# Designing a minibinder against a DUF3168 protein

The target was a bacterial DUF3168 domain-containing protein.

Target sequence: MIDVTLNIANQLAEIVPDAIIYREQQEQSFEEPSFYIYEIQSNSKDELMDYQMRSHLYCVVWFPDSSLDDPGVKEQCENMRQKLLDEFSFIDGLQVKVLNKEAKINENTLNLTFKIRYRVTKPQENNQLKELQTNGGLKNG

Starting binder sequence: SAAEELVKILRKLKKAKKRLEEEGEDEEIEEEIEELEEELREAARKATDEEKEEAAKRLNPGASKMMATFFRRIAEASEAELETLANILVSMAQ

A model of the two together, with the target as the first chain:
């Protein structure tokens, strides 16, 4: 199974190497500054030639360091917004572009939504069983 | 209070999701979860920022600032975001 959230986290860590990154699991405490990554929605659609298109809609929240006042939280969010719009464009681990980036600053946090899409090939086990059943294992298709 | 209402709804949601995991797909539990998610959004809309912060402190003292942020987010959630934001809040709830 492809861990899409991990691949996103790795890409953010390349852009902001010292970032603390949380994902949508049991969180006992949070530190600032940090990213929080969560998936809003995912879809899969079968395509020709045993390909499957997978699509993921994500949100990344940036929590600035509220203990700092130079730069303050608003400027930290504005700087991060520009950095992500400029640099968060490709997910190396998936080899796909980051699509439809929308950034919004609310309540002293930066919220970035985006989509990624990629294809996977399906396992061929059903084809092997079908051919074995009909041909005794003579051909794989 | 509005803070008590947020805490109560979120704990009910946590229980309902746990029951769904234990029993598998169950249409009645799924409908209960959807109703509680809507109630959570409405309660977050009615609560002041101070009441959201109070609820967050009761549910997760160590991450109350982040939890309050997600209470504010769920108040404005689209239908596409509602379930996911509710799940985040449930995962933070102690």
């Amino acid at each position: 199974m492809i861990d899409v959230t991990l691949n996103i986290a790795n890409q953010l860590a390349e852009i902001v190497p010292d970032a603390i990154i949380y994902r949508e699991q049991q969180e006992q405490s949070f530190e600032e500054p940090s990213f929080y990554i969560y998936e809003i929605q995912s879809n899969s659609k079968d395509e020709l030639m045993d390909y499957q298109m997978r699509s993921h809609l994500y949100c990344v929240v940036w929590f600035p360091d509220s203990s700092l006042d130079d730069p303050g939280v608003k400027e930290q969010c504005e700087n991060m917004r520009q950095k992500l719009l400029d640099e968060f464009s490709f997910i190396d681990g998936l080899q796909v572009k980051v699509l439809n980036k929308e950034a919004k600053i609310n309540e002293n946090t930066l919220n970035l939504t985006f989509k990624i899409r990629y294809r996977v090939t399906k396992p061929q086990e059903n084809n092997q069983l079908k051919e074995l059943q009909t041909n005794g294992g003579l051909k794989n298709g | 209070s509005a803070a008590e209402e947020l805490v109560k709804i979120l704990r009910k949601l946590k229980k309902a999701k746990k029951r769904l995991e234990e029993e598998g797909e169950d249409e009645e539990i799924e409908e209960e979860i959807e109703e509680l998610e809507e109630e959570l959004r409405e309660a977050a809309r009615k609560a002041t920022d101070e009441e959201k912060e109070e609820a967050a402190k009761r549910l997760n003292p160590g991450a109350s600032k982040m939890m309050a942020t997600f209470f504010r987010r769920i108040a404005e959630a689209s239908e596409a975001e509602l379930e996911t934001l509710a799940n985040i809040l449930v995962s933070m709830a102690q």

All structures and binding effects described here were predicted by computation, and none was measured in an experiment.

## Helix 4 and the target's strands

Round 1 made the change F70->W in helix 4 of the binder and gave a predicted loss. The phenylalanine had rested against Y36 and Y38, neighbouring tyrosines on a target strand. Tryptophan kept both and also reached the target's V61, so the contacts alone did not explain the loss. Perhaps the larger ring fitted the space less comfortably. The starting design remained the parent, the best design so far and the basis for the next change.

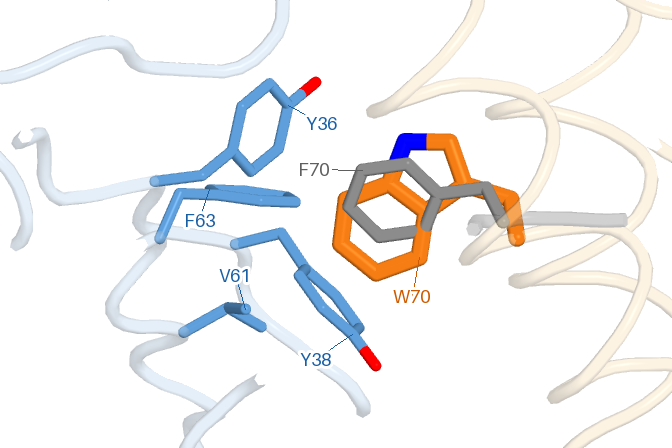
F70->W beside target Y36, Y38, V61 and F63, with the old side chain in gray, the new one in orange and target residues in blue. Dashes in these pictures mark polar contacts in a single prediction; only those that persist from model to model count as bonds in the text.

In round 2, R73->M, a turn further along the helix, brought a predicted gain. Arginine had made a hydrogen bond to the target's Y38, whereas methionine lay against both Y38 and V61. A flexible, uncharged side chain probably suited this largely hydrophobic patch better. Elsewhere, binder G62 gained a backbone hydrogen bond with target F30, and binder E76 a salt bridge with target K104, so the benefit may not have been purely local. This variant became the parent.

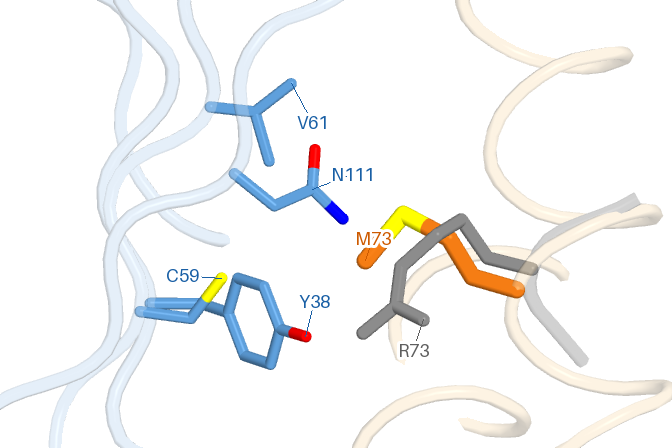
R73->M with target residues Y38, C59, V61 and N111.

Round 3 tried F70->D, and the predicted loss was large. Phenylalanine had offered a broad nonpolar surface to the target's tyrosine patch; with aspartate, the binder could not be placed reliably, leaving no new contacts to interpret. A short carboxylate would be expected to leave a gap and to be costly to remove from water. F70 was retained.

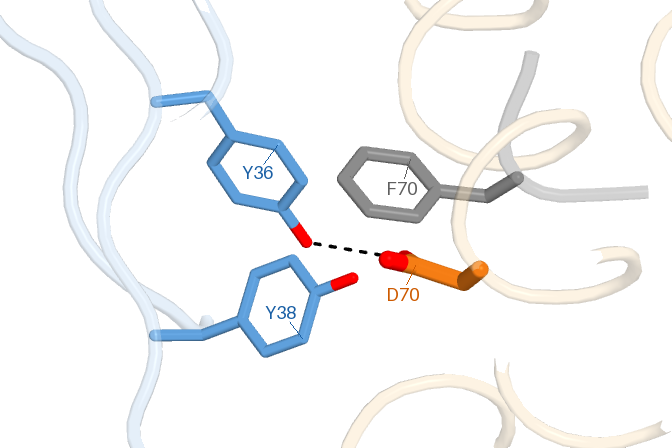
F70->D shown with the target's Y36 and Y38.

## Helix 3 and an acidic loop residue

D49->L, in the binder's helix 3, left predicted binding about the same in round 4. Aspartate had sat near another negative charge, E107 in a target loop, and leucine only grazed that residue. Any relief from repulsion may have been offset elsewhere: binder N60 and Q94 lost their hydrogen bonds to the target's E27 backbone and Q28, respectively, and binder E76 lost its salt bridge to target K104. The change was not kept.

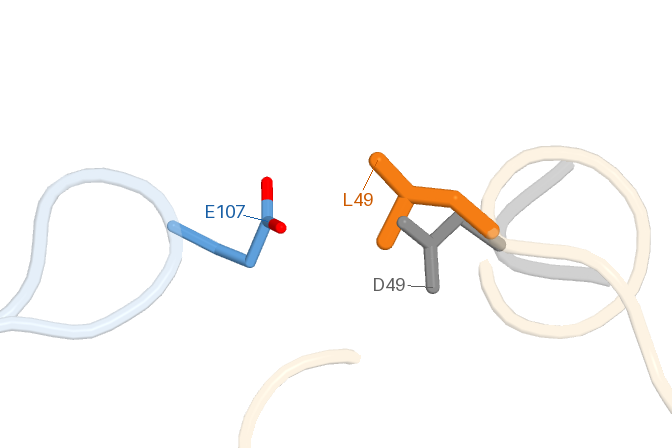
D49->L near the target's E107.

## Helix 5 and the tyrosine strand

A predicted loss followed I88->F in round 5. On helix 5 of the binder, isoleucine had nestled against target Y36 and Y38. Phenylalanine touched both as well, but the binder shifted. Its F70 and M92 gained contact with target F63 and F30, respectively, and its E81 hydrogen-bonded to target Y38. Meanwhile, binder N60 and G62 lost their hydrogen bonds to the target's backbone, and binder K65 came away from target F30. The bigger ring seemed to fit only by displacing the binder, and the parent kept I88.

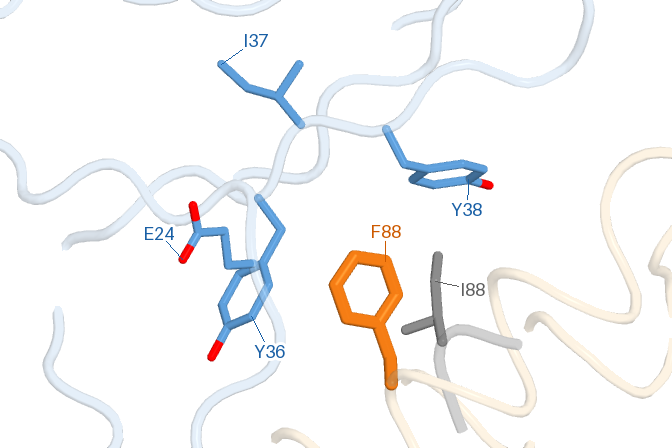
I88->F with target residues E24, Y36, I37 and Y38.

Round 6 introduced T84->P and produced a predicted gain. Threonine had leaned on target Y38 and hydrogen-bonded to the backbone of target I40. Proline gave up that bond and set its ring against both residues. Proline usually disrupts a helix, but it is often tolerated in the first turn, and this position lay near the start of helix 5. Compact nonpolar contact, perhaps helped by a stiffer backbone, apparently outweighed the lost bond. The new parent carried R73->M/T84->P.

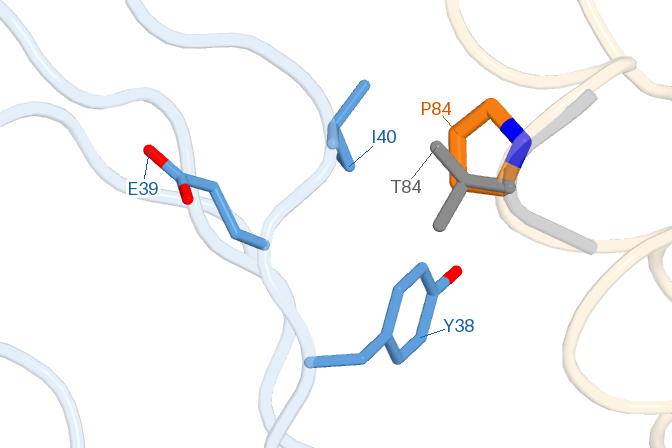
T84->P beside the target's Y38, E39 and I40.

## Helix 2 and the rim of the interface

Reversing a charge on the binder's helix 2 with E37->R made no appreciable difference to the prediction in round 7. Neither glutamate nor arginine touched the target consistently, which probably explained why so drastic a chemical swap mattered so little. The parent stayed as it was.

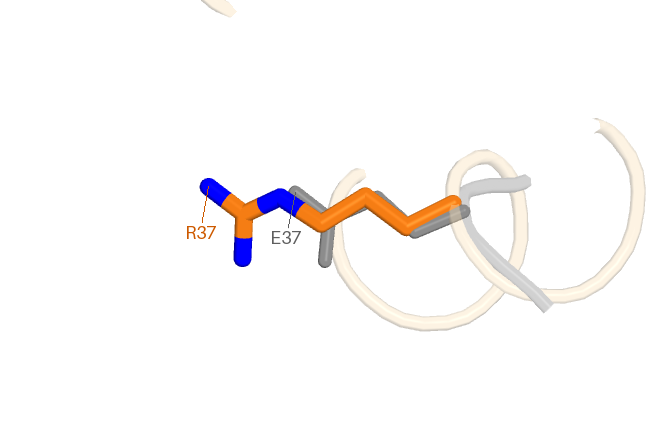
E37->R on the binder, with no target residue near enough to be drawn.

Round 8, S91->Q near the end of helix 5, was predicted to be neutral. Serine had only brushed the target's loop residues Q25 and Q26, while the longer glutamine made fuller contact with Q25. Such contact between flexible polar groups may offer little over their interactions with water. S91 was retained.

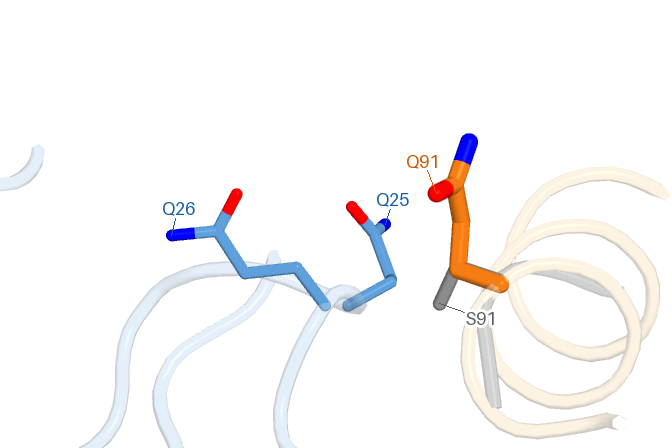
S91->Q alongside target Q25 and Q26.

## Helix 5 over the target's Y36, Y38 and I40

Round 9 repeated I88->F, now on the parent containing P84, and this time the predicted loss was large. Isoleucine had bridged target Y36 and Y38, but phenylalanine held only Y36. The proline a turn earlier may have left the helix less able to accommodate the ring. On both parents the smaller, branched side chain fared better, and it stayed.

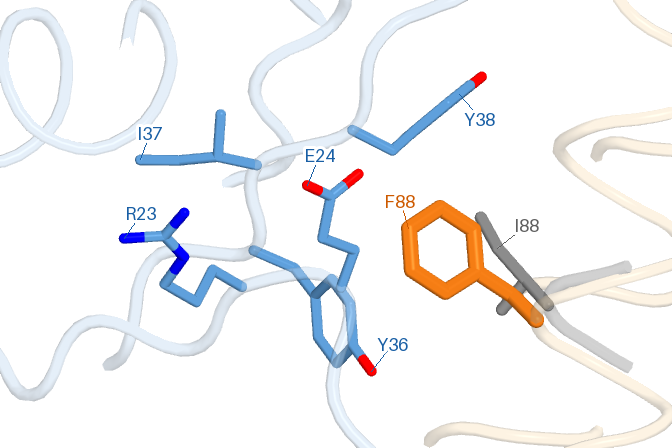
I88->F among target residues R23, E24, Y36, I37 and Y38.

With L85->W, round 10 also ended in a large predicted loss. The binder's leucine had lain against target Y38, and the tryptophan variant yielded no trustworthy bound arrangement. The indole may have been too bulky for the interface or for the binder's own helical packing, although there were no dependable contacts to confirm either. The change was dropped.

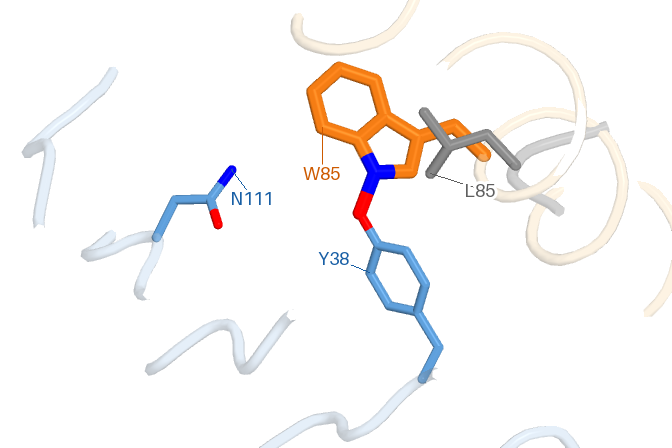
L85->W with the target's Y38 and N111.

Round 11 tested L85->P at the same position, at the cost of another large predicted loss. Where leucine had given a defined contact with target Y38, the binder's whole placement became uncertain. Proline has less reach and no backbone amide hydrogen, and directly after P84 it may have distorted the helix. Together with the tryptophan result, this suggested that leucine's particular size and shape mattered. The parent kept L85.

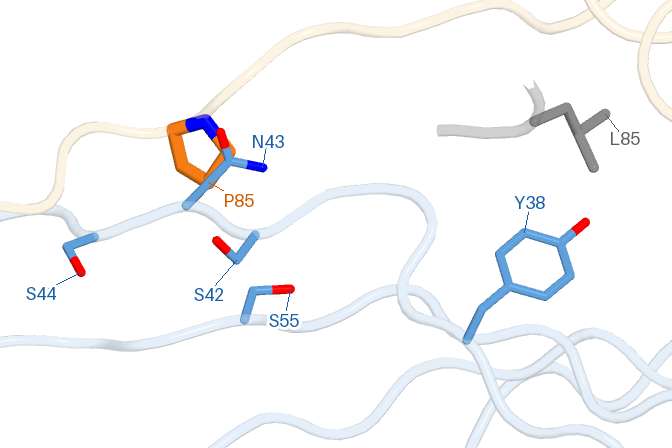
The L85->P variant laid onto the parent's pose, with target Y38, S42, N43, S44 and S55.

In round 12, E81->Y led to a predicted loss. The binder's glutamate had rested on target I40, and tyrosine did the same, while binder R72 gained a salt bridge with target E107. Those contacts did not account for the result. One possibility was that a rigid aromatic ring sat less well here than a slender, flexible chain. E81 stayed in place.

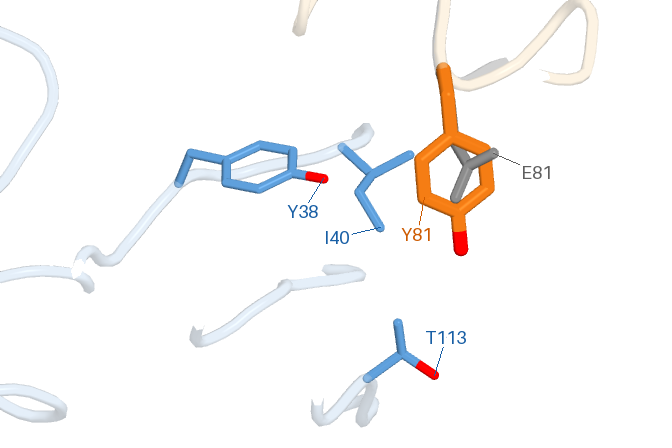
E81->Y near target residues Y38, I40 and T113.

## The target loop from Q25 to F30

Predicted binding held level with M92->L in round 13. In this parent, the methionine at the end of helix 5 had no persistent partner on the target, whereas leucine reached the target's E27. A nonpolar side chain presumably had little to gain beside a charged loop residue, and the change was not carried forward.

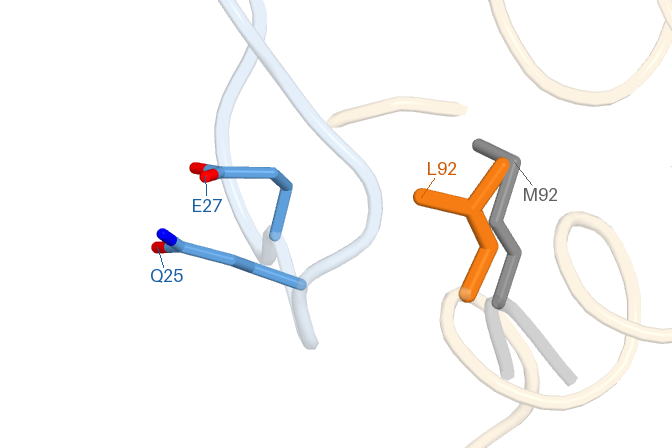
M92->L beside the target's Q25 and E27.

Round 14 placed G62->L in the binder loop leading into helix 4, with neither a gain nor a loss predicted. Glycine had skimmed target Q28, S29 and F30, and leucine settled against Q28. As at position 92, the leucine met a polar partner, which probably offered little hydrophobic burial. The parent kept its glycine.

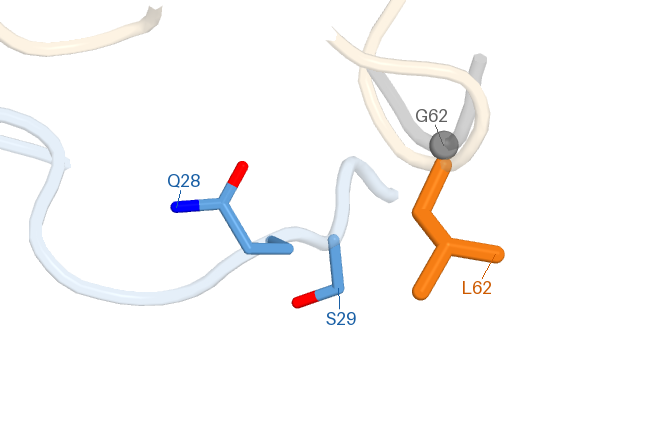
G62->L with target loop residues Q28 and S29.

## Helices 4 and 5 across the strands

F70->T caused a large predicted loss in round 15. In the parent, the binder's phenylalanine lay against target Y36; with threonine, the complex could not be modelled with any certainty. Threonine is uncharged, so charge alone was unlikely to explain the sensitivity seen earlier with aspartate. Both small residues lacked the ring, and both are poorer helix formers. Since tryptophan had also lost ground, though less, phenylalanine appeared the best fit among those tried, and it was retained.

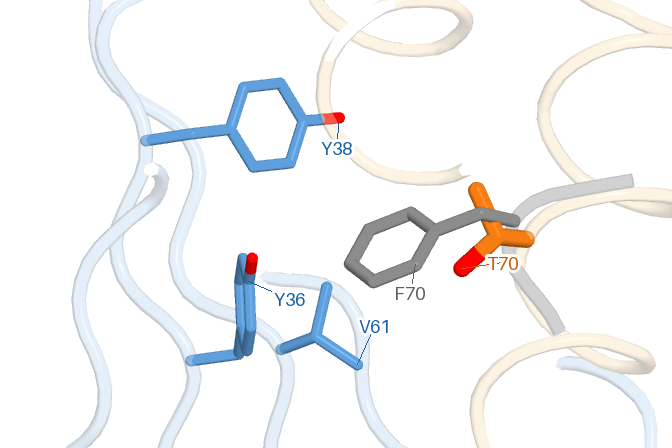
F70->T shown with target Y36, Y38 and V61.

Round 16 made the change E81->Q, and the prediction was essentially unchanged. Glutamine preserved the glutamate's contact with target I40 and also lay against target Y38, forming a hydrogen bond to it. The added interactions brought no evident benefit. Taken with the tyrosine result, this suggested that size and flexibility mattered more than charge at binder position 81. The change was not adopted.

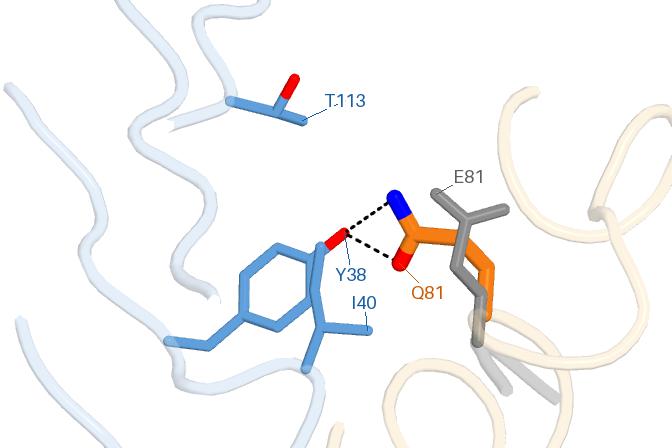
E81->Q beside the target's Y38, I40 and T113.

## The interface as a whole

The best design was the parent from round 6, carrying R73->M/T84->P. It showed a large predicted gain over the starting binder, and its interface was modelled with confidence.

Final binder sequence: SAAEELVKILRKLKKAKKRLEEEGEDEEIEEEIEELEEELREAARKATDEEKEEAAKRLNPGASKMMATFFRMIAEASEAELEPLANILVSMAQ

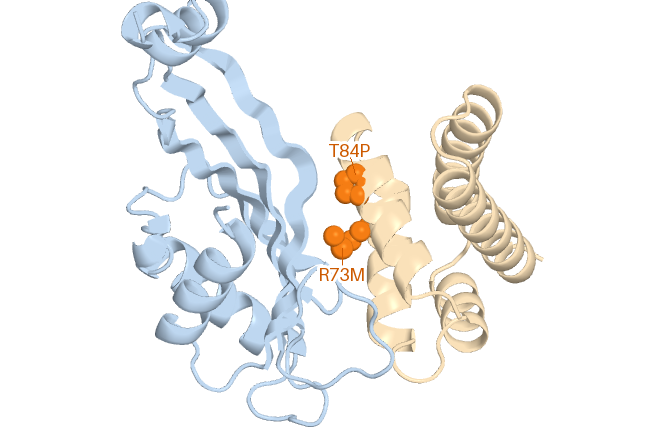
The whole final complex, with the target in pale blue, the binder in pale orange and side chains that differ from the start as orange spheres.

The predictions favored a binder that covered the target's strand residues Y36, Y38, I40, V61 and F63 with closely fitted nonpolar side chains. On helix 4, that meant phenylalanine at position 70 against target Y36, and methionine in preference to arginine at 73 against target Y38 and V61. On helix 5, it meant a compact proline at 84 against target Y38 and I40, with medium-sized aliphatic residues at 85 and 88 on the tyrosine patch. Position 81 accepted a flexible polar chain, either glutamate or glutamine.

Other binder residues completed the modelled interface but were never varied, so their preferences remained unknown. M66 sat among target Y22, F30, Y36 and F63, T69 met target F63, and A63 touched target S29. Binder K65 lay along target F30, with a salt bridge to E32 and a hydrogen bond to S66 of the target.

The predictions disfavored larger aromatic side chains at binder positions 70, 81, 85 and 88, small polar ones at 70, and proline at 85. Changes at the rim, at 49, 62, 91 and 92, made little difference even when they added a contact or removed a like charge. Both predicted gains came from replacing a hydrogen-bonding side chain beside the target's Y38 with a nonpolar one of modest size.